Side-chain changes in a nanobody designed against ribosomal silencing factor RsfS

The starting design was a nanobody modelled against RsfS from Planctomycetota. Every structure and every change in binding described here came from computation, and none was observed experimentally.

Target sequence: MAKTKNTAHSTTAPGCKNAAQSPSAVGADSQALAVRFAKLAQERNAEDILVLDLRGVSPITNFFVIGTGTSSRQIAALADELQSLGKELDNKVWKSAGLGVGDWVVLDFVDVVVHLFNQDLRKHYDLELIWGEAPRIDWNG

Starting nanobody: EVQLVESGGGLVQAGESLRLSCAASGSLEDVNYIGWYRQPPGKQREGVAAILPLDLIIYAESVKGRFAISKANAKNTVYLQMNSLRPEDTAVYYCKVLKGRESYWGQGTQVTVSS

A model of the two together, with the target as the first chain:
Amino acid sequence: MAKTKNTAHSTTAPGCKNAAQSPSAVGADSQALAVRFAKLAQERNAEDILVLDLRGVSPITNFFVIGTGTSSRQIAALADELQSLGKELDNKVWKSAGLGVGDWVVLDFVDVVVHLFNQDLRKHYDLELIWGEAPRIDWNG
Amino acid sequence: EVQLVESGGGLVQAGESLRLSCAASGSLEDVNYIGWYRQPPGKQREGVAAILPLDLIIYAESVKGRFAISKANAKNTVYLQMNSLRPEDTAVYYCKVLKGRESYWGQGTQVTVSS
Repeated sequence: MAKTKNTAHSTTAPGCKNAAQSPSAVGADSQALAVRFAKLAQERNAEDILVLDLRGVSPITNFFVIGTGTSSRQIAALADELQSLGKELDNKVWKSAGLGVGDWVVLDFVDVVVHLFNQDLRKHYDLELIWGEAPRIDWNG
Repeated sequence: EVQLVESGGGLVQAGESLRLSCAASGSLEDVNYIGWYRQPPGKQREGVAAILPLDLIIYAESVKGRFAISKANAKNTVYLQMNSLRPEDTAVYYCKVLKGRESYWGQGTQVTVSS
């Protein structure tokens, strides 16, 4: 019955601040977060950085931030810095994958998901083909 | 090395459903990416659905709400449930996995949807 309100997903879970909220506020905040992550990746010399707007494409997140590193050490260091930046911005990483290997690291901040690839894997995946219609955000302005 | 074999394609009427299977010769537990792609007649291959790390699932806009990707690790099998099929879904469907630094493709299975 009346427990179908979605507030139970977000307001009752400790440490889960960005779940089901006012969509306009979350959308605006998450774009800024994605841009901050892209700029940090650039500062750490990641290559081929893209910010994809998934808000008309997929319900799983609002934005992907995609970058390419030249070594596992660079990717790991950048991943650590991205996690610290997210925490500083009150957007602590929720889940992560690939940190020990450093070939494809995924950091899930709920409304933004960061993908860090080494160069071989970046060429190997067709993420842009699946989301070829997703708008790209101009993050370098 | 991973070998992939798709099955479950066939001829169906618009509005019907099919479930495609992709059987892998090895474990899918350490796979970084699992995707379904399709090649419609006379067109380029396009992405349909994918399972990314952290079990993040994404769909092409044209199939969103109608198709569902899943995996059964115990069976080393990936599925694509296709509901409310349309003539535009007619294509050869392929599965793809990435394991380590290598990608592997199946041979494809034909899906034909008539009106």

Residues are numbered sequentially along each chain, without an antibody numbering scheme. The nanobody lay across strands and a helical region of RsfS. Its CDR1 residues Asn32 and Tyr33 rested on target Trp104, while CDR2 covered a largely hydrophobic surface including Phe64, Val106, Val113 and Trp131. CDR3 reached target Leu121, His124 and Tyr125, and its Arg101 formed salt bridges with Asp103 and Asp120. Each candidate carried one nanobody mutation and was compared with the template, the best design up to that point.

1. Isoleucine in place of Leu56, in CDR2, was predicted to improve binding. Both side chains lay against target Val113, and the only other difference was that nanobody Leu98 left target His124. The contacts did not explain the gain. This candidate became the template.

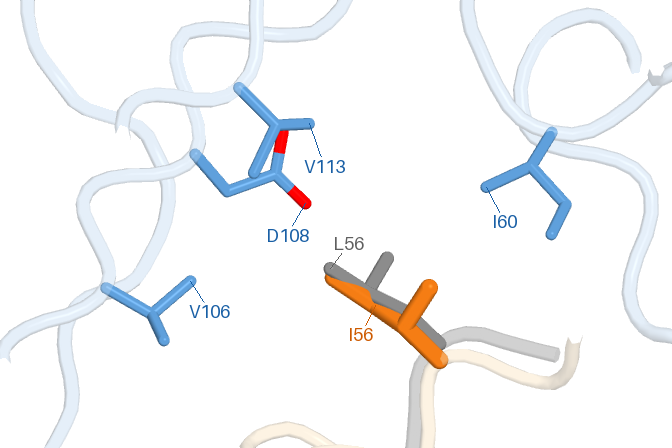
Isoleucine in place of Leu56 near target Ile60, Val106 and Val113, with the old side chain gray, the new one orange and target residues blue. In every panel, a dashed line is a polar contact in that particular model; the text follows the consensus of the predictions, so the two can differ.

2. Aspartate in place of Asn32, in CDR1, was favored by the calculation. Asparagine had rested on target Trp104, which aspartate only grazed. Elsewhere, nanobody Tyr37 met target Leu129, and CDR2 gained packing against target Phe64, so the benefit may have come from a shift in how the nanobody sat. The mutation was kept.

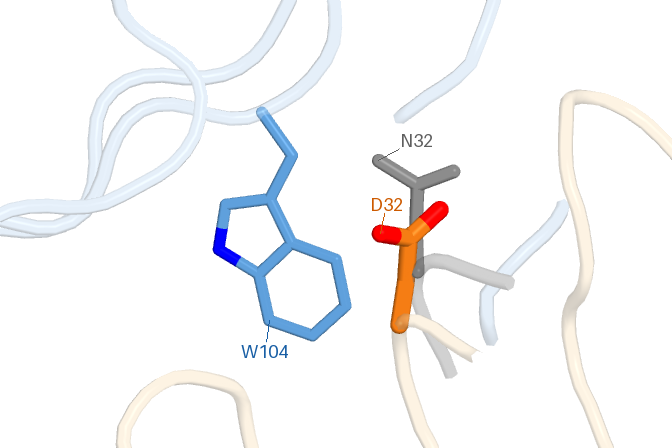
Aspartate in place of Asn32, beside target Trp104.

3. Phenylalanine in place of Pro53, in CDR2, was predicted to be severely damaging. Proline had nestled against target Trp104 and Val106, but the candidate could not be placed reliably on RsfS. The aromatic ring may have been too large, or the loop may have needed proline's backbone constraint. The template was unchanged.

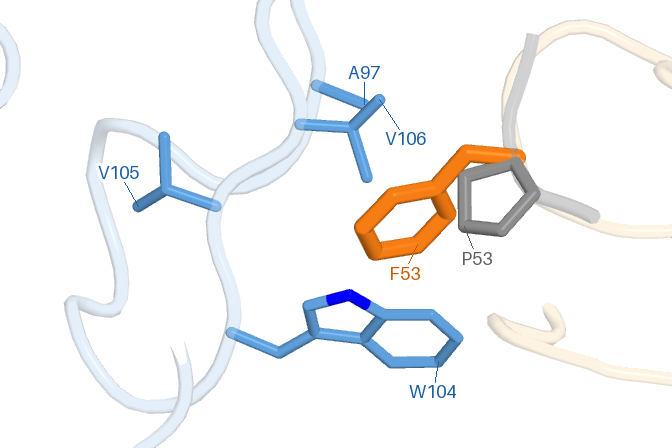
Phenylalanine in place of Pro53, near target Ala97, Trp104 and Val106.

4. Arginine in place of Leu54, also in CDR2, was strongly disfavored by the calculation and was discarded. Leucine had covered the target's strand residues Lys95, Ser96, Ala97 and Val106. No dependable arrangement emerged with arginine, whose long, charged side chain probably suited this patch poorly.

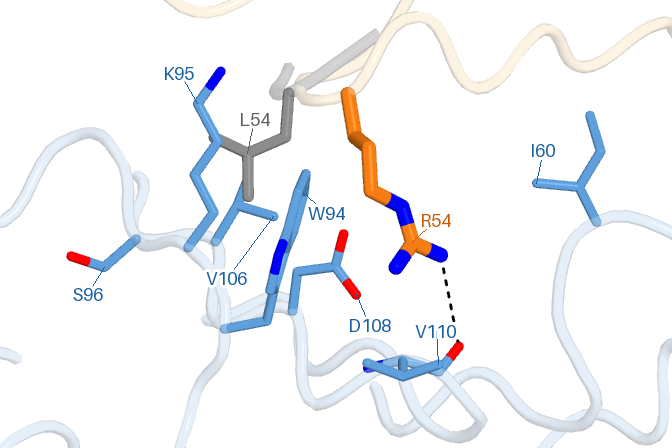
Arginine in place of Leu54, near target Lys95, Ser96, Val106 and Asp108.

5. Tyrosine in place of Leu52 was predicted to impair binding. This CDR2 position exchanged its contact with target Phe64 for Trp104 and His115. Nanobody Tyr37 also lost its hydrogen bond to the backbone of target Asp126 and its packing on Leu129. The larger ring seemed to disturb neighboring contacts, and leucine stayed.

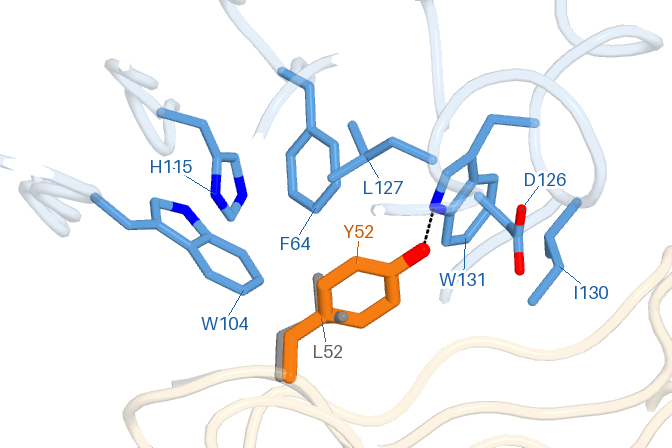
Tyrosine in place of Leu52, near target Phe64, Trp104 and His115.

6. With valine in place of Arg101, in CDR3, the predicted effect was highly deleterious. In the template, arginine formed a salt bridge with target Asp103, lay along Leu121 and made a backbone hydrogen bond to His124. Valine offered neither the charge nor the reach, which may explain why the modelled complex was uncertain. It was not retained.

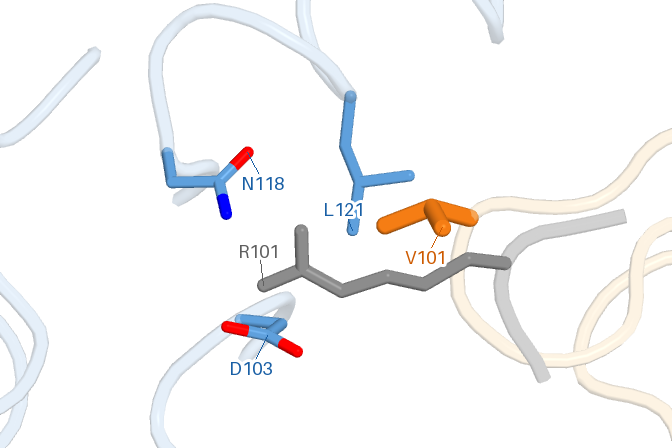
Valine in place of Arg101, near target Asp103, Asn118 and Leu121.

7. Tryptophan in place of Tyr33 was predicted to impair binding greatly, and the template stood. The CDR1 tyrosine had touched target Trp104 and Leu127, whereas the candidate found no convincing position on the target. There was probably too little room for the bulkier indole ring.

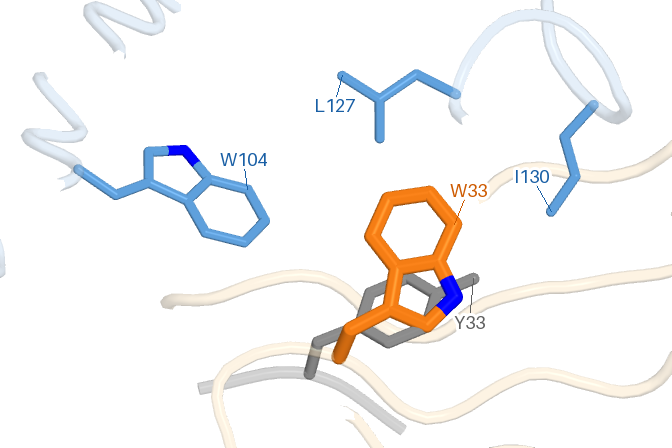
Tryptophan in place of Tyr33, near target Trp104, Leu127 and Ile130.

8. Arginine in place of Ser103, in CDR3, was disfavored by the calculation. Serine had only brushed target His124, while arginine lay against it and hydrogen-bonded to its backbone. Nanobody Glu61 gained a backbone hydrogen bond to target Glu133, but Tyr37 lost touch with target Leu129. That loss may have outweighed the new polar contacts, and serine was kept.

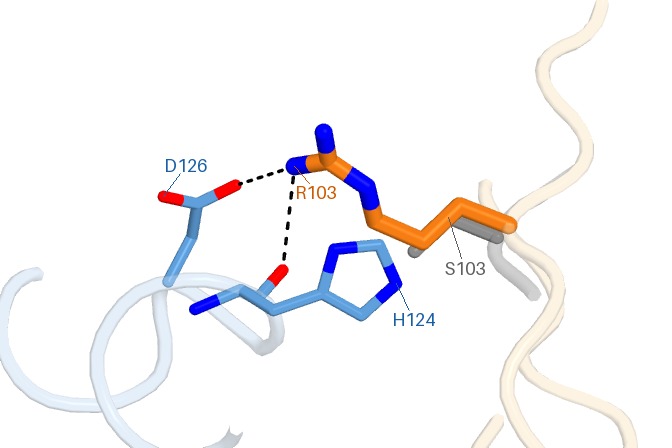
Arginine in place of Ser103, beside target His124 and Asp126.

9. Isoleucine in place of Pro53 was predicted to be very damaging and was set aside. Proline's fit against target Trp104 and Val106 gave way to a complex that could not be modelled with confidence. As with phenylalanine, hydrophobicity alone was apparently no substitute for the compact ring.

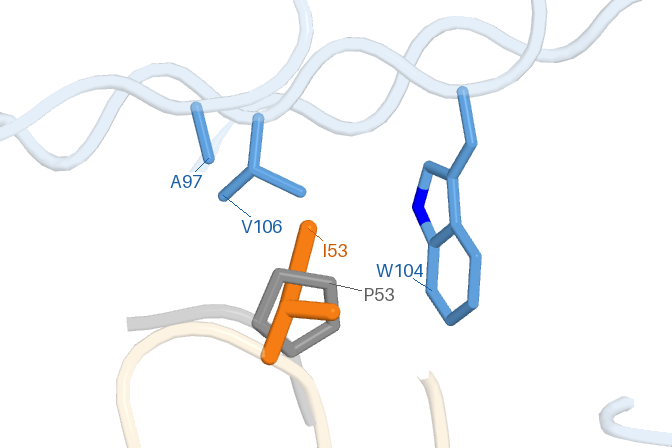
Isoleucine in place of Pro53, near target Ala97, Trp104 and Val106.

10. Threonine in place of Ile56 was predicted to weaken binding markedly, so isoleucine remained. In the template it reached target Ile60, Phe64 and Val113, of which threonine kept only Phe64, although nanobody Asp32 and Pro53 newly met target Leu99. Both side chains are beta-branched, suggesting that the site also needed isoleucine's size and nonpolar surface.

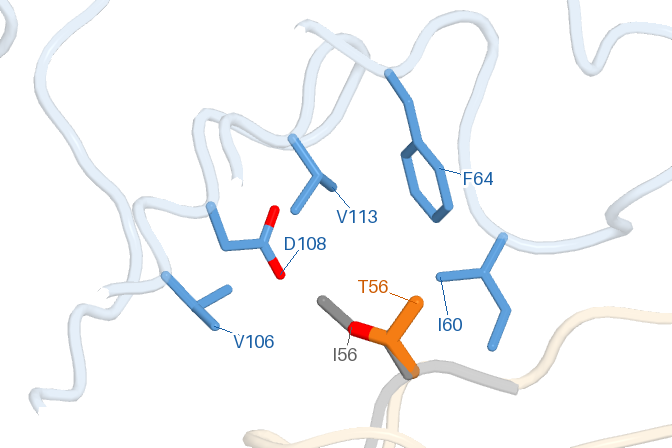
Threonine in place of Ile56, near target Ile60, Phe64 and Val113.

11. Tyrosine in place of Pro53 was heavily disfavored by the calculation and was dropped. Again, no trustworthy placement replaced the packing on target Trp104 and Val106. The result was consistent with a need for proline's small size, its rigidity, or both.

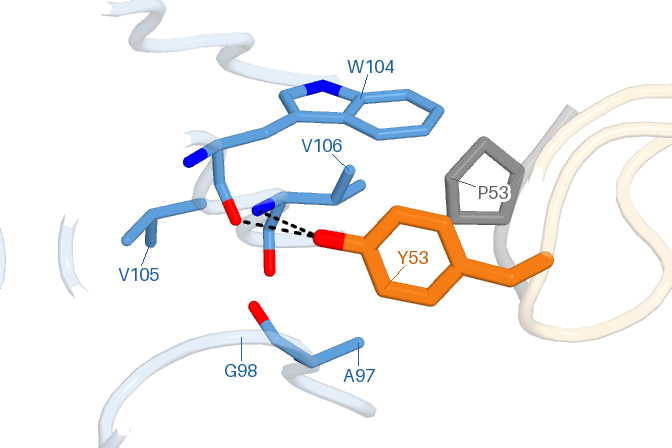
Tyrosine in place of Pro53, near target Ala97, Trp104 and Val106.

12. Tyrosine in place of Arg101 was predicted to be deleterious. It kept the contacts with target Leu121 and His124, touched Asp120 and hydrogen-bonded to Asn118, but the salt bridge to Asp103 was gone. Nanobody Lys96 and Tyr37 also lost their polar bonds to target Asp126. Tyrosine's reach may have made it less harmful than valine, but arginine remained in the template.

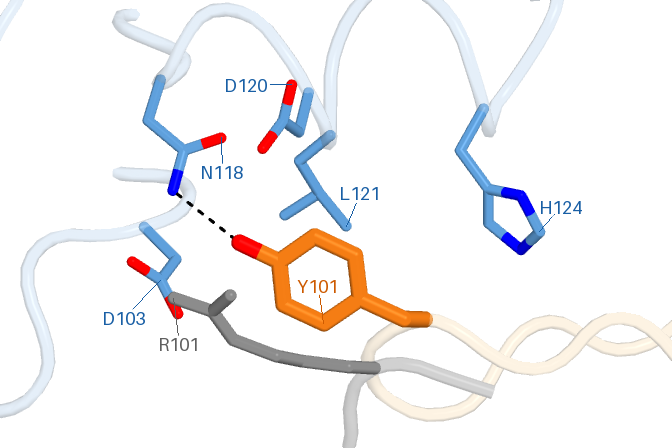
Tyrosine in place of Arg101, near target Asp103, Asn118, Asp120 and Leu121.

13. Aspartate in place of Leu54 was predicted to impair binding severely and was not adopted. Leucine's cover of target Lys95, Ser96, Ala97 and Val106 gave way to an ill-defined complex. Since either charge had been disfavored here, nonpolar packing was the likely requirement.

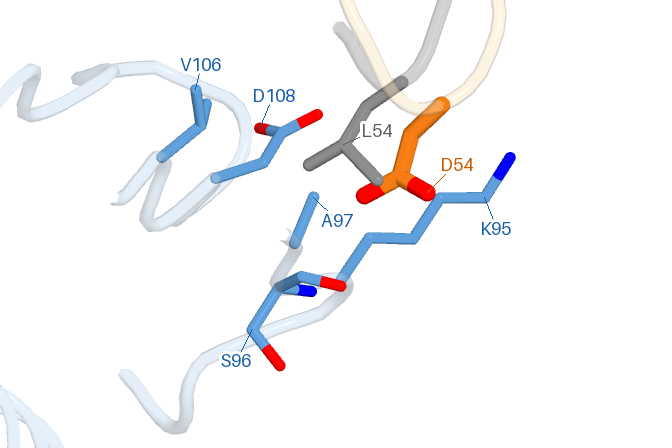
Aspartate in place of Leu54, near target Lys95, Ala97, Val106 and Asp108.

14. Histidine in place of Lys96, in CDR3, was strongly disfavored by the calculation. Lysine had hydrogen-bonded to the backbone of target His124 and Tyr125 and formed a salt bridge with Asp126. Histidine, shorter and mostly uncharged, probably could not maintain this network, and the candidate's position was unresolved. Lysine was retained.

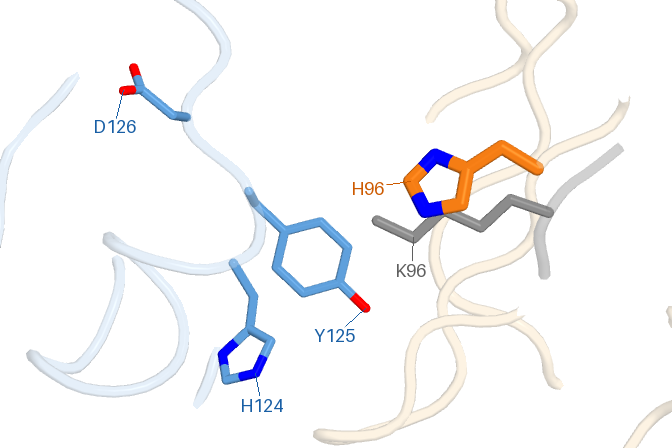
Histidine in place of Lys96, near target His124, Tyr125 and Asp126.

15. Alanine in place of Tyr33 was predicted to be highly advantageous. It still touched target Trp104, though no longer Leu127. In the nanobody framework, Tyr37 gained target Ile130, Gly47 formed a backbone-to-backbone hydrogen bond with Leu129, and Glu61 met Glu133. Removing the ring apparently let the framework settle against the target. This candidate became the template.

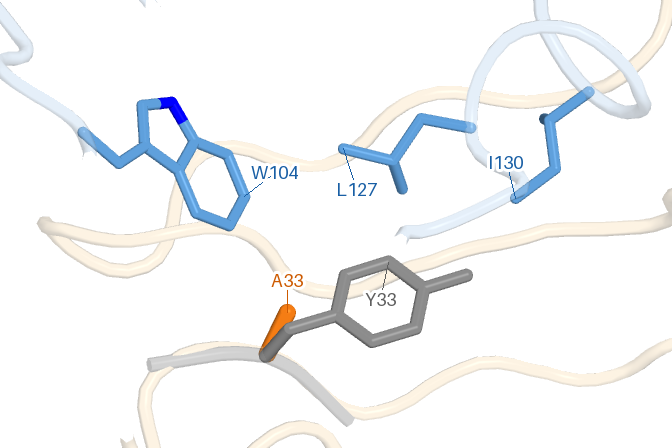
Alanine in place of Tyr33, near target Trp104, Leu127 and Ile130.

16. Valine in place of Ala33 was predicted to be very deleterious, and alanine stayed. Valine also touched target Trp104, but nanobody Leu52 lost its contact with that residue. Together with the tyrosine and tryptophan results, this suggested that even modest added bulk crowded the site.

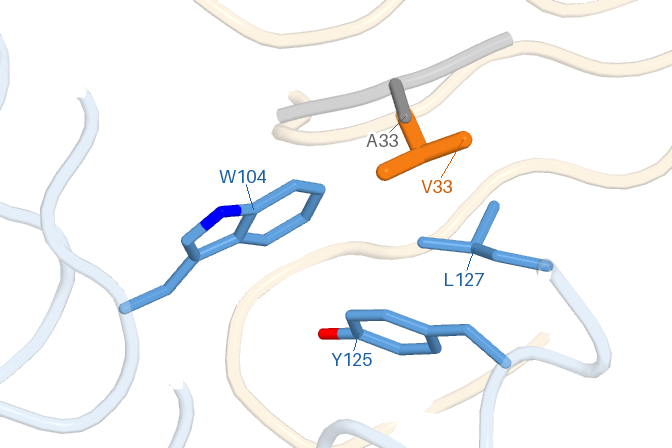
Valine in place of Ala33, near target Trp104, Tyr125 and Leu127.

17. Phenylalanine in place of Pro53, now on the template carrying Ala33, was predicted to impair binding sharply. Proline had still rested on target Trp104 and Val106, and the candidate again lacked a reliable placement. Shrinking residue 33 had evidently not made the ring acceptable, and proline was kept.

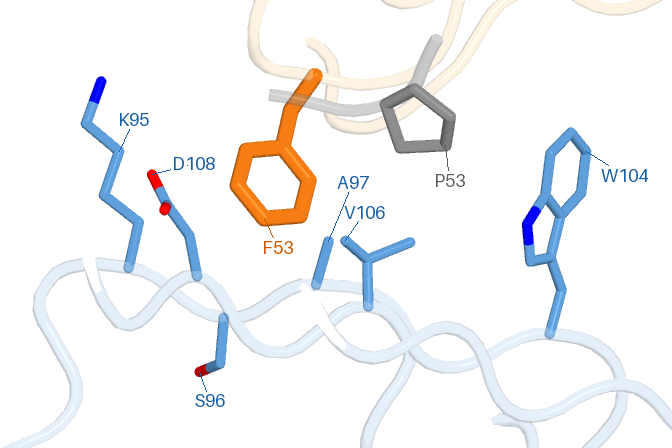
Phenylalanine in place of Pro53, near target Ala97, Trp104, Val106 and Asp108.

The best design overall was candidate 15, which combined Asp32, Ala33 and Ile56. Its interface was modelled with confidence, and it was predicted to bind far better than the starting nanobody.

Final nanobody: EVQLVESGGGLVQAGESLRLSCAASGSLEDVDAIGWYRQPPGKQREGVAAILPLDIIIYAESVKGRFAISKANAKNTVYLQMNSLRPEDTAVYYCKVLKGRESYWGQGTQVTVSS

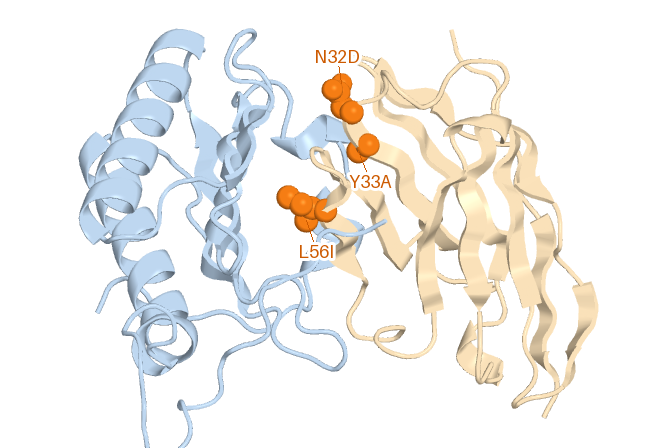
The final complex, with RsfS pale blue, the nanobody pale orange and the side chains that differ from the start as orange spheres.

For the strands of RsfS, the predictions favored closely fitted nonpolar side chains. These were Ala33 and Pro53 against target Trp104, Leu52 against Phe64 and Trp104, Leu54 over Lys95 to Ala97 and Val106, and Ile56 against Phe64 and Val113. Aspartate was preferred to asparagine at nanobody position 32, although it made little direct contact.

Around the target's acidic loop residues, the predictions favored long, positively charged side chains, with nanobody Lys96 pairing with Asp126 and Arg101 with Asp103. Framework residues Tyr37 and Gly47 met the helical stretch at target Leu129, though neither was varied. The calculation disfavored anything tried that was larger than alanine at nanobody position 33, every replacement tried for Pro53, tyrosine at 52, charge at 54, threonine at 56, arginine at 103, and loss of the positive charge at 96 or 101.